Changing a minibinder against lipoprotein LpqH

The target is lipoprotein LpqH from Mycolicibacterium.

Target sequence: MNKLLLTVCATGTMLVAGCSGGGASETDALKLGDTDLGPVSSVSCSTDDGLTTITIDAAEKTVVKVTEEEEPTVRSVHIGEVGSSDRALVFIDAVSATGPEVTHQDRRYTIKGTGLGTSGDANQPVDTTFEIDVTCPK

Starting binder, the first parent: QKVIVILTFYKKNDKPSVVVEVEDEDGKLKLSIPFLVGKGEETSTKEFWFTEEKVDIDVDEVEEDLKGFSSVIINWVKAILKRIKNIFKNQ

Modelled complex:
């Protein structure tokens, strides 16, 4: 309700508006096939042993693992909950003929590719495109 | 080169769940997908081995191992196995 609540992050209420929880940009985007899964409500990134995990909160929770190399590669993408959500996708580098395109500039990741997924009422997973454009918070 | 797919079956309060794991020949985990939350107690495991010389799996027979799961889950597990099988077939 009030934008002034952003100034009271120190109170520790569940209305945590303005606290670093969910560092999301207005340009953050997440698509599964032709379905827009935005708006993105939060992005968090952590790096451990050269692997960056990007966690994205949107219509479907999404987790991406990318390498921290100069030419990053996507190890995995997991959109939604497979078996529980009608909109889900998995990409696994180890069992895929081609990998997603990755652009990493500063804190922004743009990832586009194809995984095994469902959208809408699909009962069987098929090759499904995905697009992820998110910025890791500071 | 080979890939191993491991299905680990669980049961909690009469509700089954399964975790699908994919490992390379060194036993390094490449993927873990849980189907249904709440693992419970492990009841059994099943392994599928994919190599260039031997693909030992009729993917449709996995349905017997997944008896009691929804068709959505069965179709996901079958699709994963088919994807891996096709990679070795096209090598």
């Amino acid at each position: 309700m009030n934008k002034l609540l952003l100034t009271v992050c120190a109170t520790g209420t569940m209305l945590v508006a303005g606290c670093s929880g969910g560092g999301a940009s207005e340009t953050d985007a997440l698509k599964l096939g032709d379905t827009d899964l935005g708006p993105v409500s939060s992005v968090s990134c952590s790096t451990d042993d050269g692997l960056t995990t990007i966690t994205i909160d949107a219509a479907e929770k999404t987790v991406v693992k990318v390498t921290e190399e100069e030419e990053p590669t996507v190890r995995s993408v997991h959109i939604g909950e497979v078996g529980s959500s009608d909109r889900a996708l998995v990409f696994i580098d180890a069992v895929s003929a081609t990998g997603p395109e990755v652009t990493h500039q500063d804190r922004r990741y743009t990832i586009k590719g194809t995984g095994l997924g469902t959208s809408g009422d699909a009962n069987q997973p098929v090759d499904t495109t995905f697009e992820i454009d998110v910025t890791c918070p500071k | 080169q080979k890939v191993i797919v491991i299905l680990t079956f669980y049961k909690k309060n009469d509700k089954p769940s399964v975790v699908v794991e994919v490992e390379d020949e060194d036993g390094k985990l490449k993927l873990s997908i849980p189907f249904l939350v709440g693992k419970g107690e492990e009841t059994s495991t099943k392994e599928f081995w994919f190599t260039e010389e031997k693909v030992d799996i009729d993917v449709d027979e996995v349905e017997e191992d997944l008896k009691g799961f929804s068709s959505v889950i069965i179709n996901w597990v079958k699709a994963i196995l088919k994807r891996i099988k096709n990679i070795f077939k096209n090598q």

All structures and binding effects here are computed predictions, not measurements.

In the binder's second helix, Asn75 hydrogen-bonds to the backbone of target Asn123, and Trp76 lies against target Val82, Ala88, Leu116, Gly117, Thr118 and Pro125. Is the effect of N75V with W76T on affinity positive, negative or null?

Prediction: Strongly negative. No reliable complex emerges, probably because valine cannot make the hydrogen bond and threonine covers far less surface.

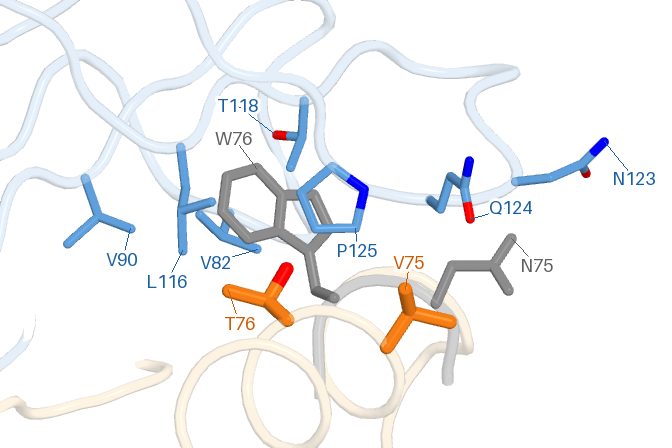
W76T and N75V near target Val82, Leu116 and Asn123, with old side chains gray, new ones orange and target residues blue. Dashes in these pictures mark polar contacts in a single prediction; a bond that most other predictions lack is treated as absent in the text.

Binder Val37 has no stable contact, Asn75 bonds to target Asn123, Ile80 grazes target Leu116, and Arg83 forms a salt bridge with target Asp127. Do V37I, N75Q, I80N and R83K tighten or loosen the complex?

Prediction: They loosen it greatly, leaving no dependable pose. A polar residue beside Leu116 may contribute, but no change is isolated.

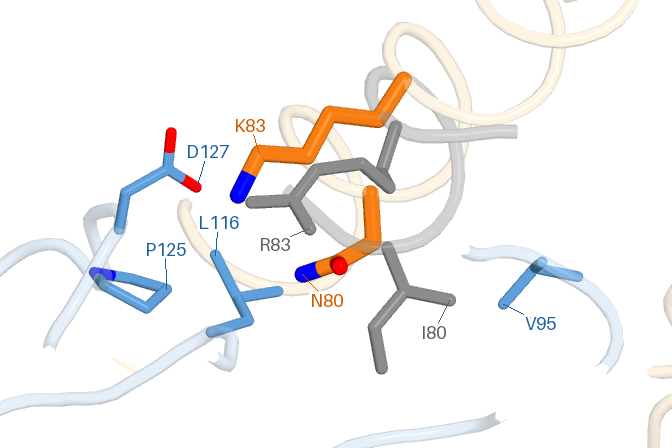
R83K and I80N overlaid on the parent's pose, near target Leu116 and Asp127.

Binder Ile33, in the third strand, rests on target Val82 and Val90, and helical Ile87 on target Val95 and Ser96. Is I33E with I87Y affinity-enhancing or affinity-reducing?

Prediction: Enhancing, and this mutant becomes the parent. Tyr87 also reaches target Ala97, Glu33 brushes target Val63 and His78, and binder Ser71 bonds to target Asn123. The ring's wider coverage may help, though credit cannot be divided.

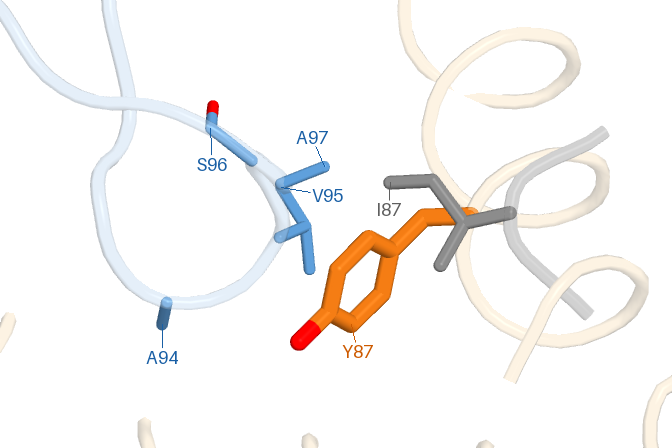
I87Y beside target Val95, Ser96 and Ala97.

Binder Ile80 and Phe88 lightly touch target Leu116 and Val95, respectively. Would a mutant with I80H and F88W outcompete the parent?

Prediction: No, it would plausibly lose. His80 meets target Val90 and Leu116, but Trp88 has no lasting contact and binder Val3 leaves target Val95. Histidine may be too polar for this patch.

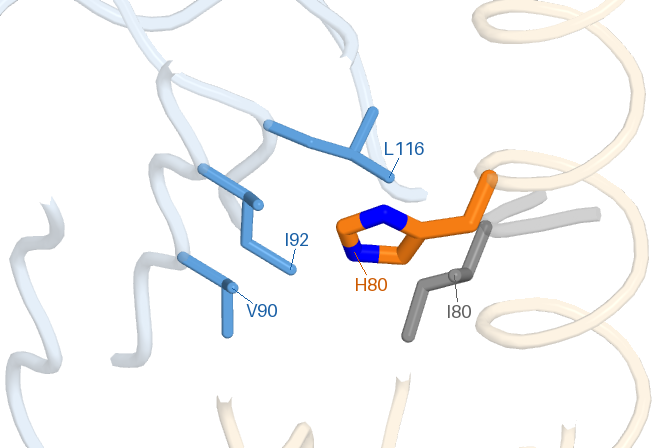
I80H beside target Val90, Ile92 and Leu116.

Binder Arg83 pairs with target Asp127. Does R83L improve binding, or is it a liability?

Prediction: Neither; it is about neutral, and the parent stays. Leu83 sits against target Val95 and Leu116, so hydrophobic contact apparently offsets the lost salt bridge.

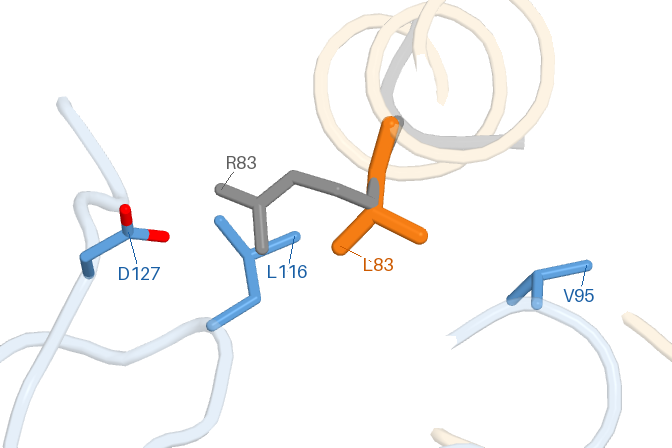
R83L near target Val95, Leu116 and Asp127.

Binder Leu29 touches target Arg75, Ile73 touches target Gly83, Ile80 grazes target Leu116, and Leu36 has no stable contact. How do L29E, L36Y, I73V and I80R affect affinity?

Prediction: Very negatively, with no trustworthy pose. Placing a charge at position 80, by hydrophobic Leu116, is one possible cause.

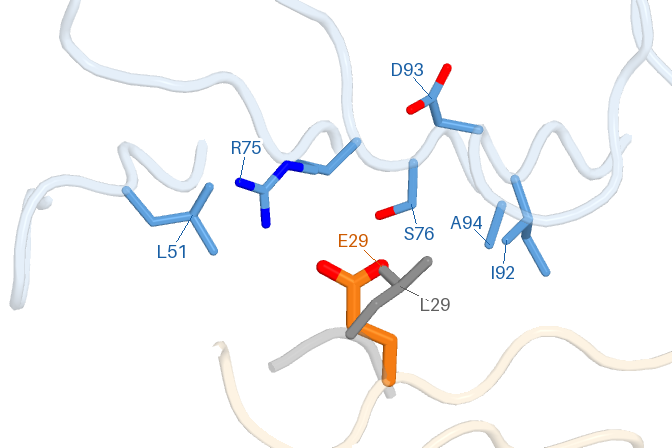
L29E near target Arg75 and Ile92.

Binder Glu33 brushes target Val63 and His78, while Arg83 pairs with target Asp127. Do E33Y and R83E tighten or loosen the complex?

Prediction: They loosen it. Tyr33 lies on target Val90 and Ile92, but Glu83 probably repels Asp127. The contacts of binder Val3 and Ser71 also disappear.

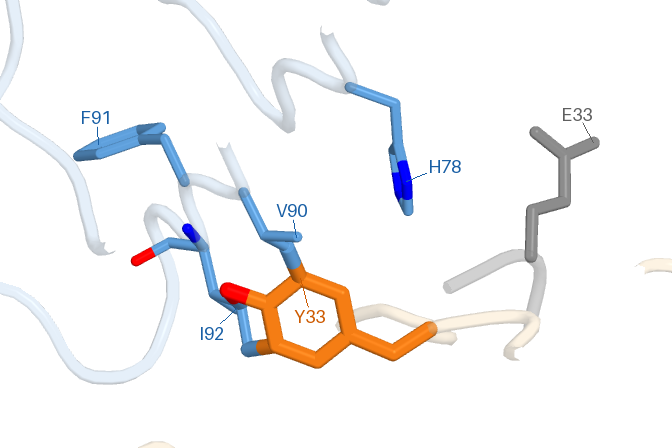
E33Y near target His78, Val90 and Ile92, with the parent overlaid on the new pose.

Binder Lys30 and Lys82 have no stable contacts, Pro34 grazes target His78, and Arg83 pairs with target Asp127. Are K30L, P34S, K82R and R83L together enhancing or reducing?

Prediction: Greatly enhancing, and this mutant becomes the parent. The binder shifts: Leu30 meets target Ala94, Leu83 meets target Val95, Arg82 brushes target Gln124, and Glu33 hydrogen-bonds to target His78. Ser34 makes no firm contact. R83L alone was neutral, so the gain probably depends on its companions.

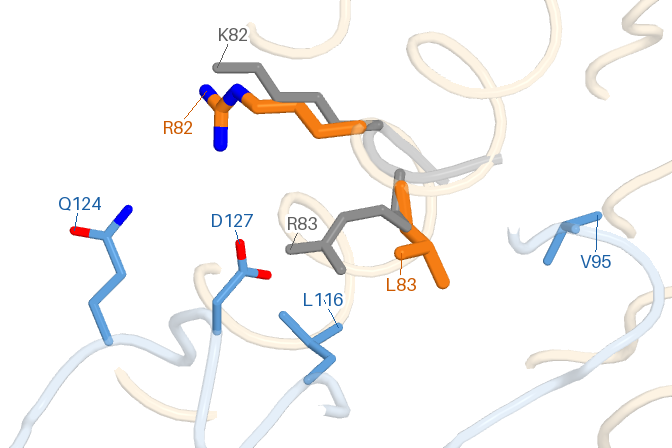
R83L and K82R near target Val95, Gln124 and Asp127.

Binder Thr43, in the fourth strand, has no stable contact, and Tyr87 covers target Val95 and Ser96. Would a mutant with T43D and Y87F outcompete the parent?

Prediction: No, it would plausibly lose by a wide margin. Phe87 keeps both partners and Asp43 gains none. The contacts do not explain the loss.

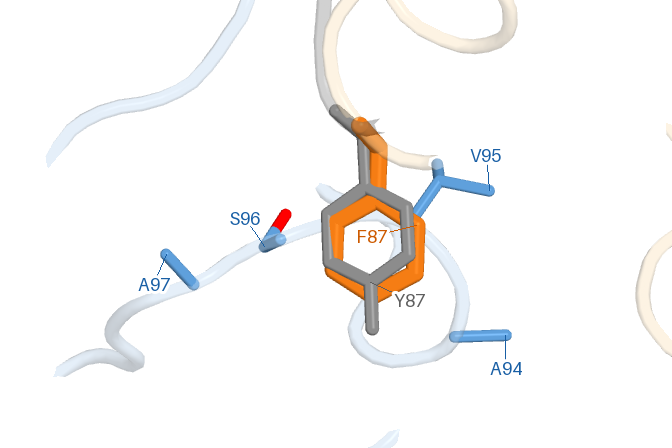
Y87F beside target Val95 and Ser96.

Binder Leu31, in the third strand, rests on target Ile92, and Tyr87 on target Val95 and Ser96. Does L31D with Y87F improve binding, or is it a liability?

Prediction: It is a serious liability. The binder moves, and neither new residue holds a contact. Aspartate is likely a poor partner for hydrophobic Ile92.

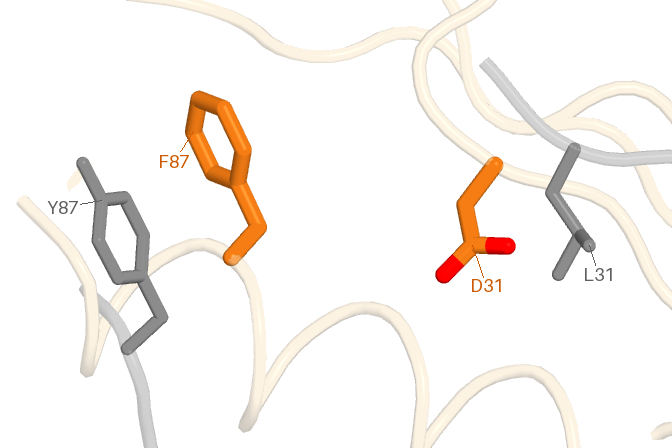
Y87F and L31D, with the parent overlaid on the new pose.

Binder Val3, in the first strand, grazes target Val95, and helical Ile84 packs against it. Is the effect of V3T with I84W positive, negative or null?

Prediction: Strongly negative. Thr3 loses touch, although Trp84 reaches both target Ile92 and Val95. Extra bulk may disturb the fit, or polar threonine may unsettle the strand.

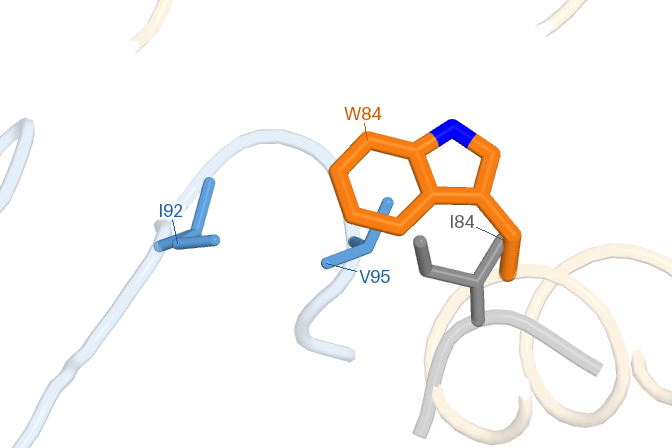
I84W beside target Ile92 and Val95.

Binder Lys28 sits near like-charged target Arg75, while Leu30, Leu31 and Ile84 touch target Ala94, Ile92 and Val95, respectively. Do K28R, L30D, L31N and I84Y tighten or loosen the complex?

Prediction: They loosen it greatly, and the pose changes. Arg28 still faces Arg75, Asp30 only brushes target Ser76, and Asn31 and Tyr84 both meet Ile92. Making two hydrophobic contact residues polar probably costs more than the added ring supplies.

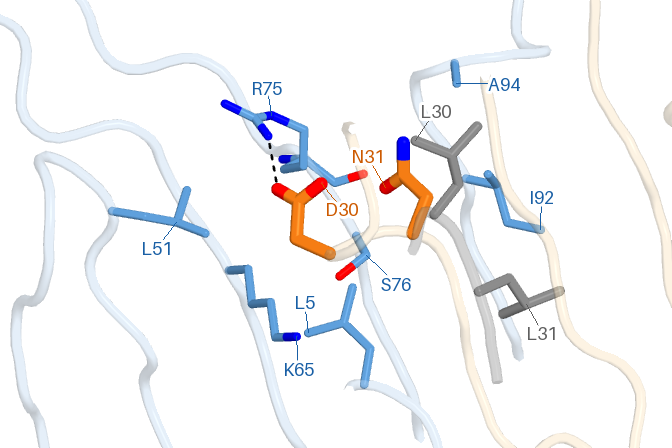
L31N and L30D near target Ser76, Ile92 and Ala94, with the parent overlaid on the new pose.

Binder Trp76 spans the target patch around Val82, Leu116 and Pro125. Is W76E affinity-enhancing or affinity-reducing?

Prediction: Sharply reducing. This change alone leaves no credible complex, suggesting that a small charged group cannot replace the broad ring on this largely nonpolar surface.

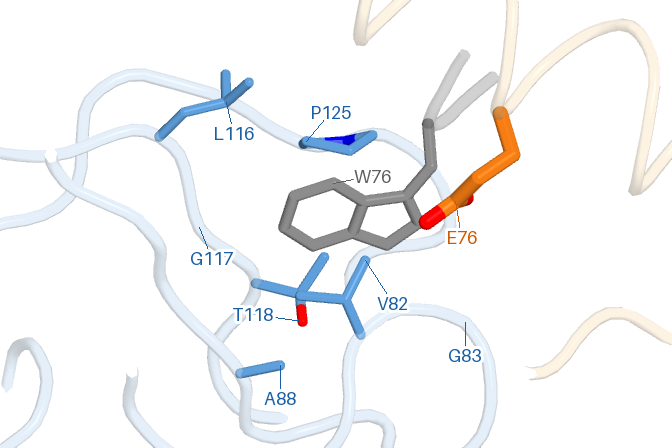
W76E overlaid on the parent's pose, near target Val82, Leu116 and Pro125.

Binder Lys54 lies in a loop with no stable target contact. Would the K54N mutant outcompete the parent?

Prediction: Yes, plausibly it would, and it becomes the parent. Asn54 makes no stable contact either, so the interface offers no explanation.

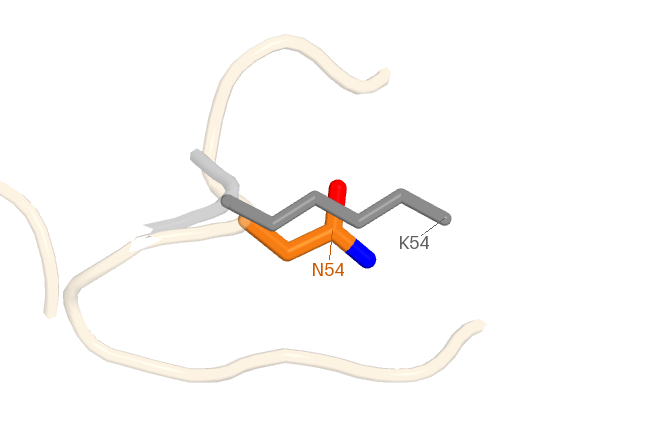
K54N, with no target residue close enough to draw.

Binder Gln1 grazes target Ala94, Glu33 bonds to target His78, Ile80 grazes target Leu116, and Ile84 touches target Val95. Do Q1E, E33Q, I80V and I84L improve binding, or are they a liability?

Prediction: They are a major liability. Glu1 loses its light contact while the others keep theirs. Charge or side-chain shape may matter, but the contacts reveal little.

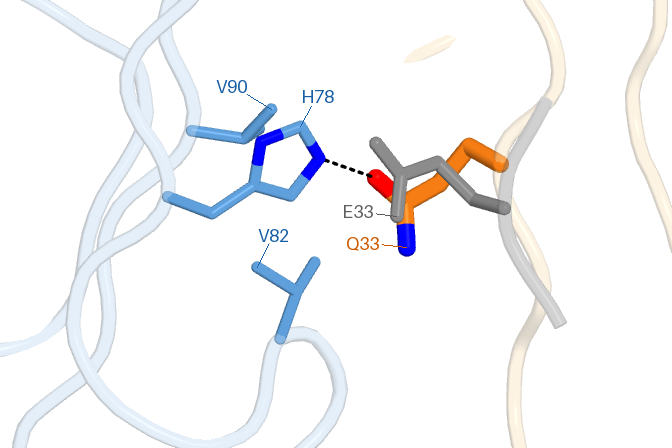
E33Q near target His78 and Val82, with the parent overlaid on the new pose.

Binder Trp49, in the fourth strand, has no stable contact, and helical Ala79 fits against target Leu116 and Pro125. How do W49K and A79L affect affinity?

Prediction: Very negatively. Lys49 gains no partner and Leu79 keeps both, but the binder shifts. Its Glu33 pairs with target Lys65, while Leu30 leaves target Ala94 and Leu31 leaves target His78. Leucine may wedge the helix away, or losing tryptophan may affect the fold.

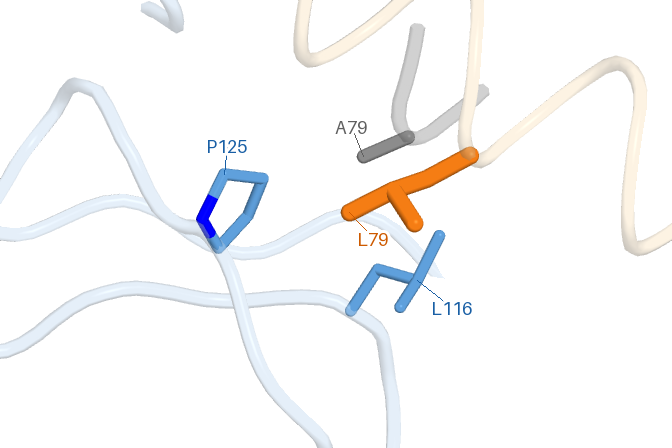
A79L beside target Leu116 and Pro125.

Binder Ser34 grazes target Val82, Trp76 and Ala79 share target Leu116 and Pro125, and Tyr87 covers target Val95 and Ser96. Do S34L, W76F, A79L and Y87F tighten or loosen the complex?

Prediction: They loosen it greatly, and no reliable pose remains. Phenylalanine may be too small at position 76, though any of these changes could contribute.

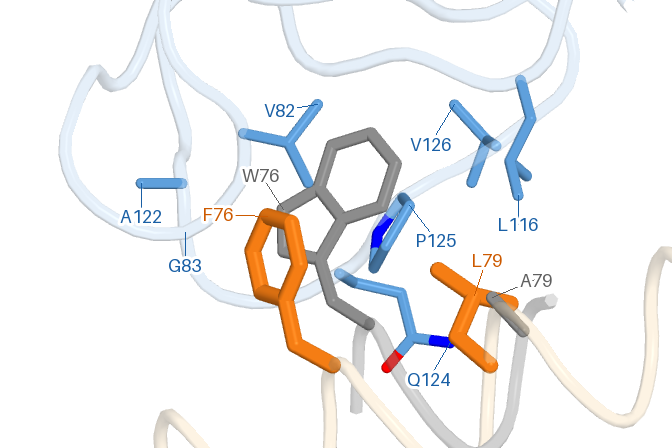
W76F and A79L overlaid on the parent's pose, near target Val82, Leu116 and Pro125.

The best design carries K30L, I33E, P34S, K54N, K82R, R83L and I87Y, and is predicted to bind far better than the starting binder.

Its sequence: QKVIVILTFYKKNDKPSVVVEVEDEDGKLLLSESFLVGKGEETSTKEFWFTEENVDIDVDEVEEDLKGFSSVIINWVKAILRLIKNYFKNQ

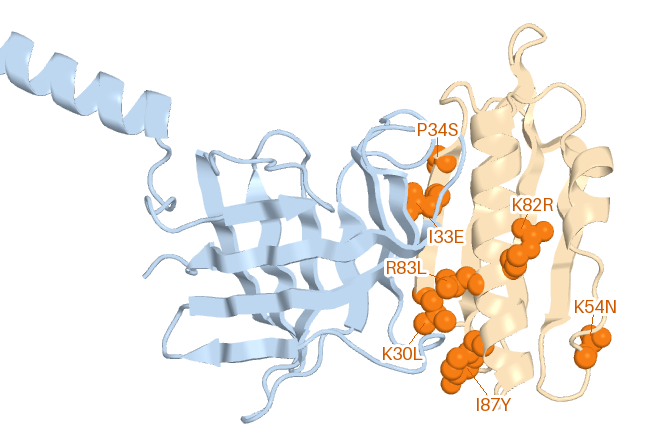
The final complex, with the target pale blue, the binder pale orange and changed side chains as orange spheres.

The predictions favor a binder that covers this target's nonpolar patches with a helix and a strand. On the helix, they favor tryptophan at 76, with small Ala79 beside it on target Leu116 and Pro125, and Asn75 bonding to the backbone of target Asn123. Ile84 and Tyr87 cover target Val95. On the strand, they favor leucines at 30 and 31 against target Ala94 and Ile92, and Glu33 bonding to target His78. Position 83 accepts arginine or leucine.

The clearest thing to avoid is replacing Trp76 with a charged residue. Weaker evidence, from combined changes, argues against polar residues at 30, 31 or 80, more bulk at 79 or 84, phenylalanine at 87, and a negative charge facing target Asp127.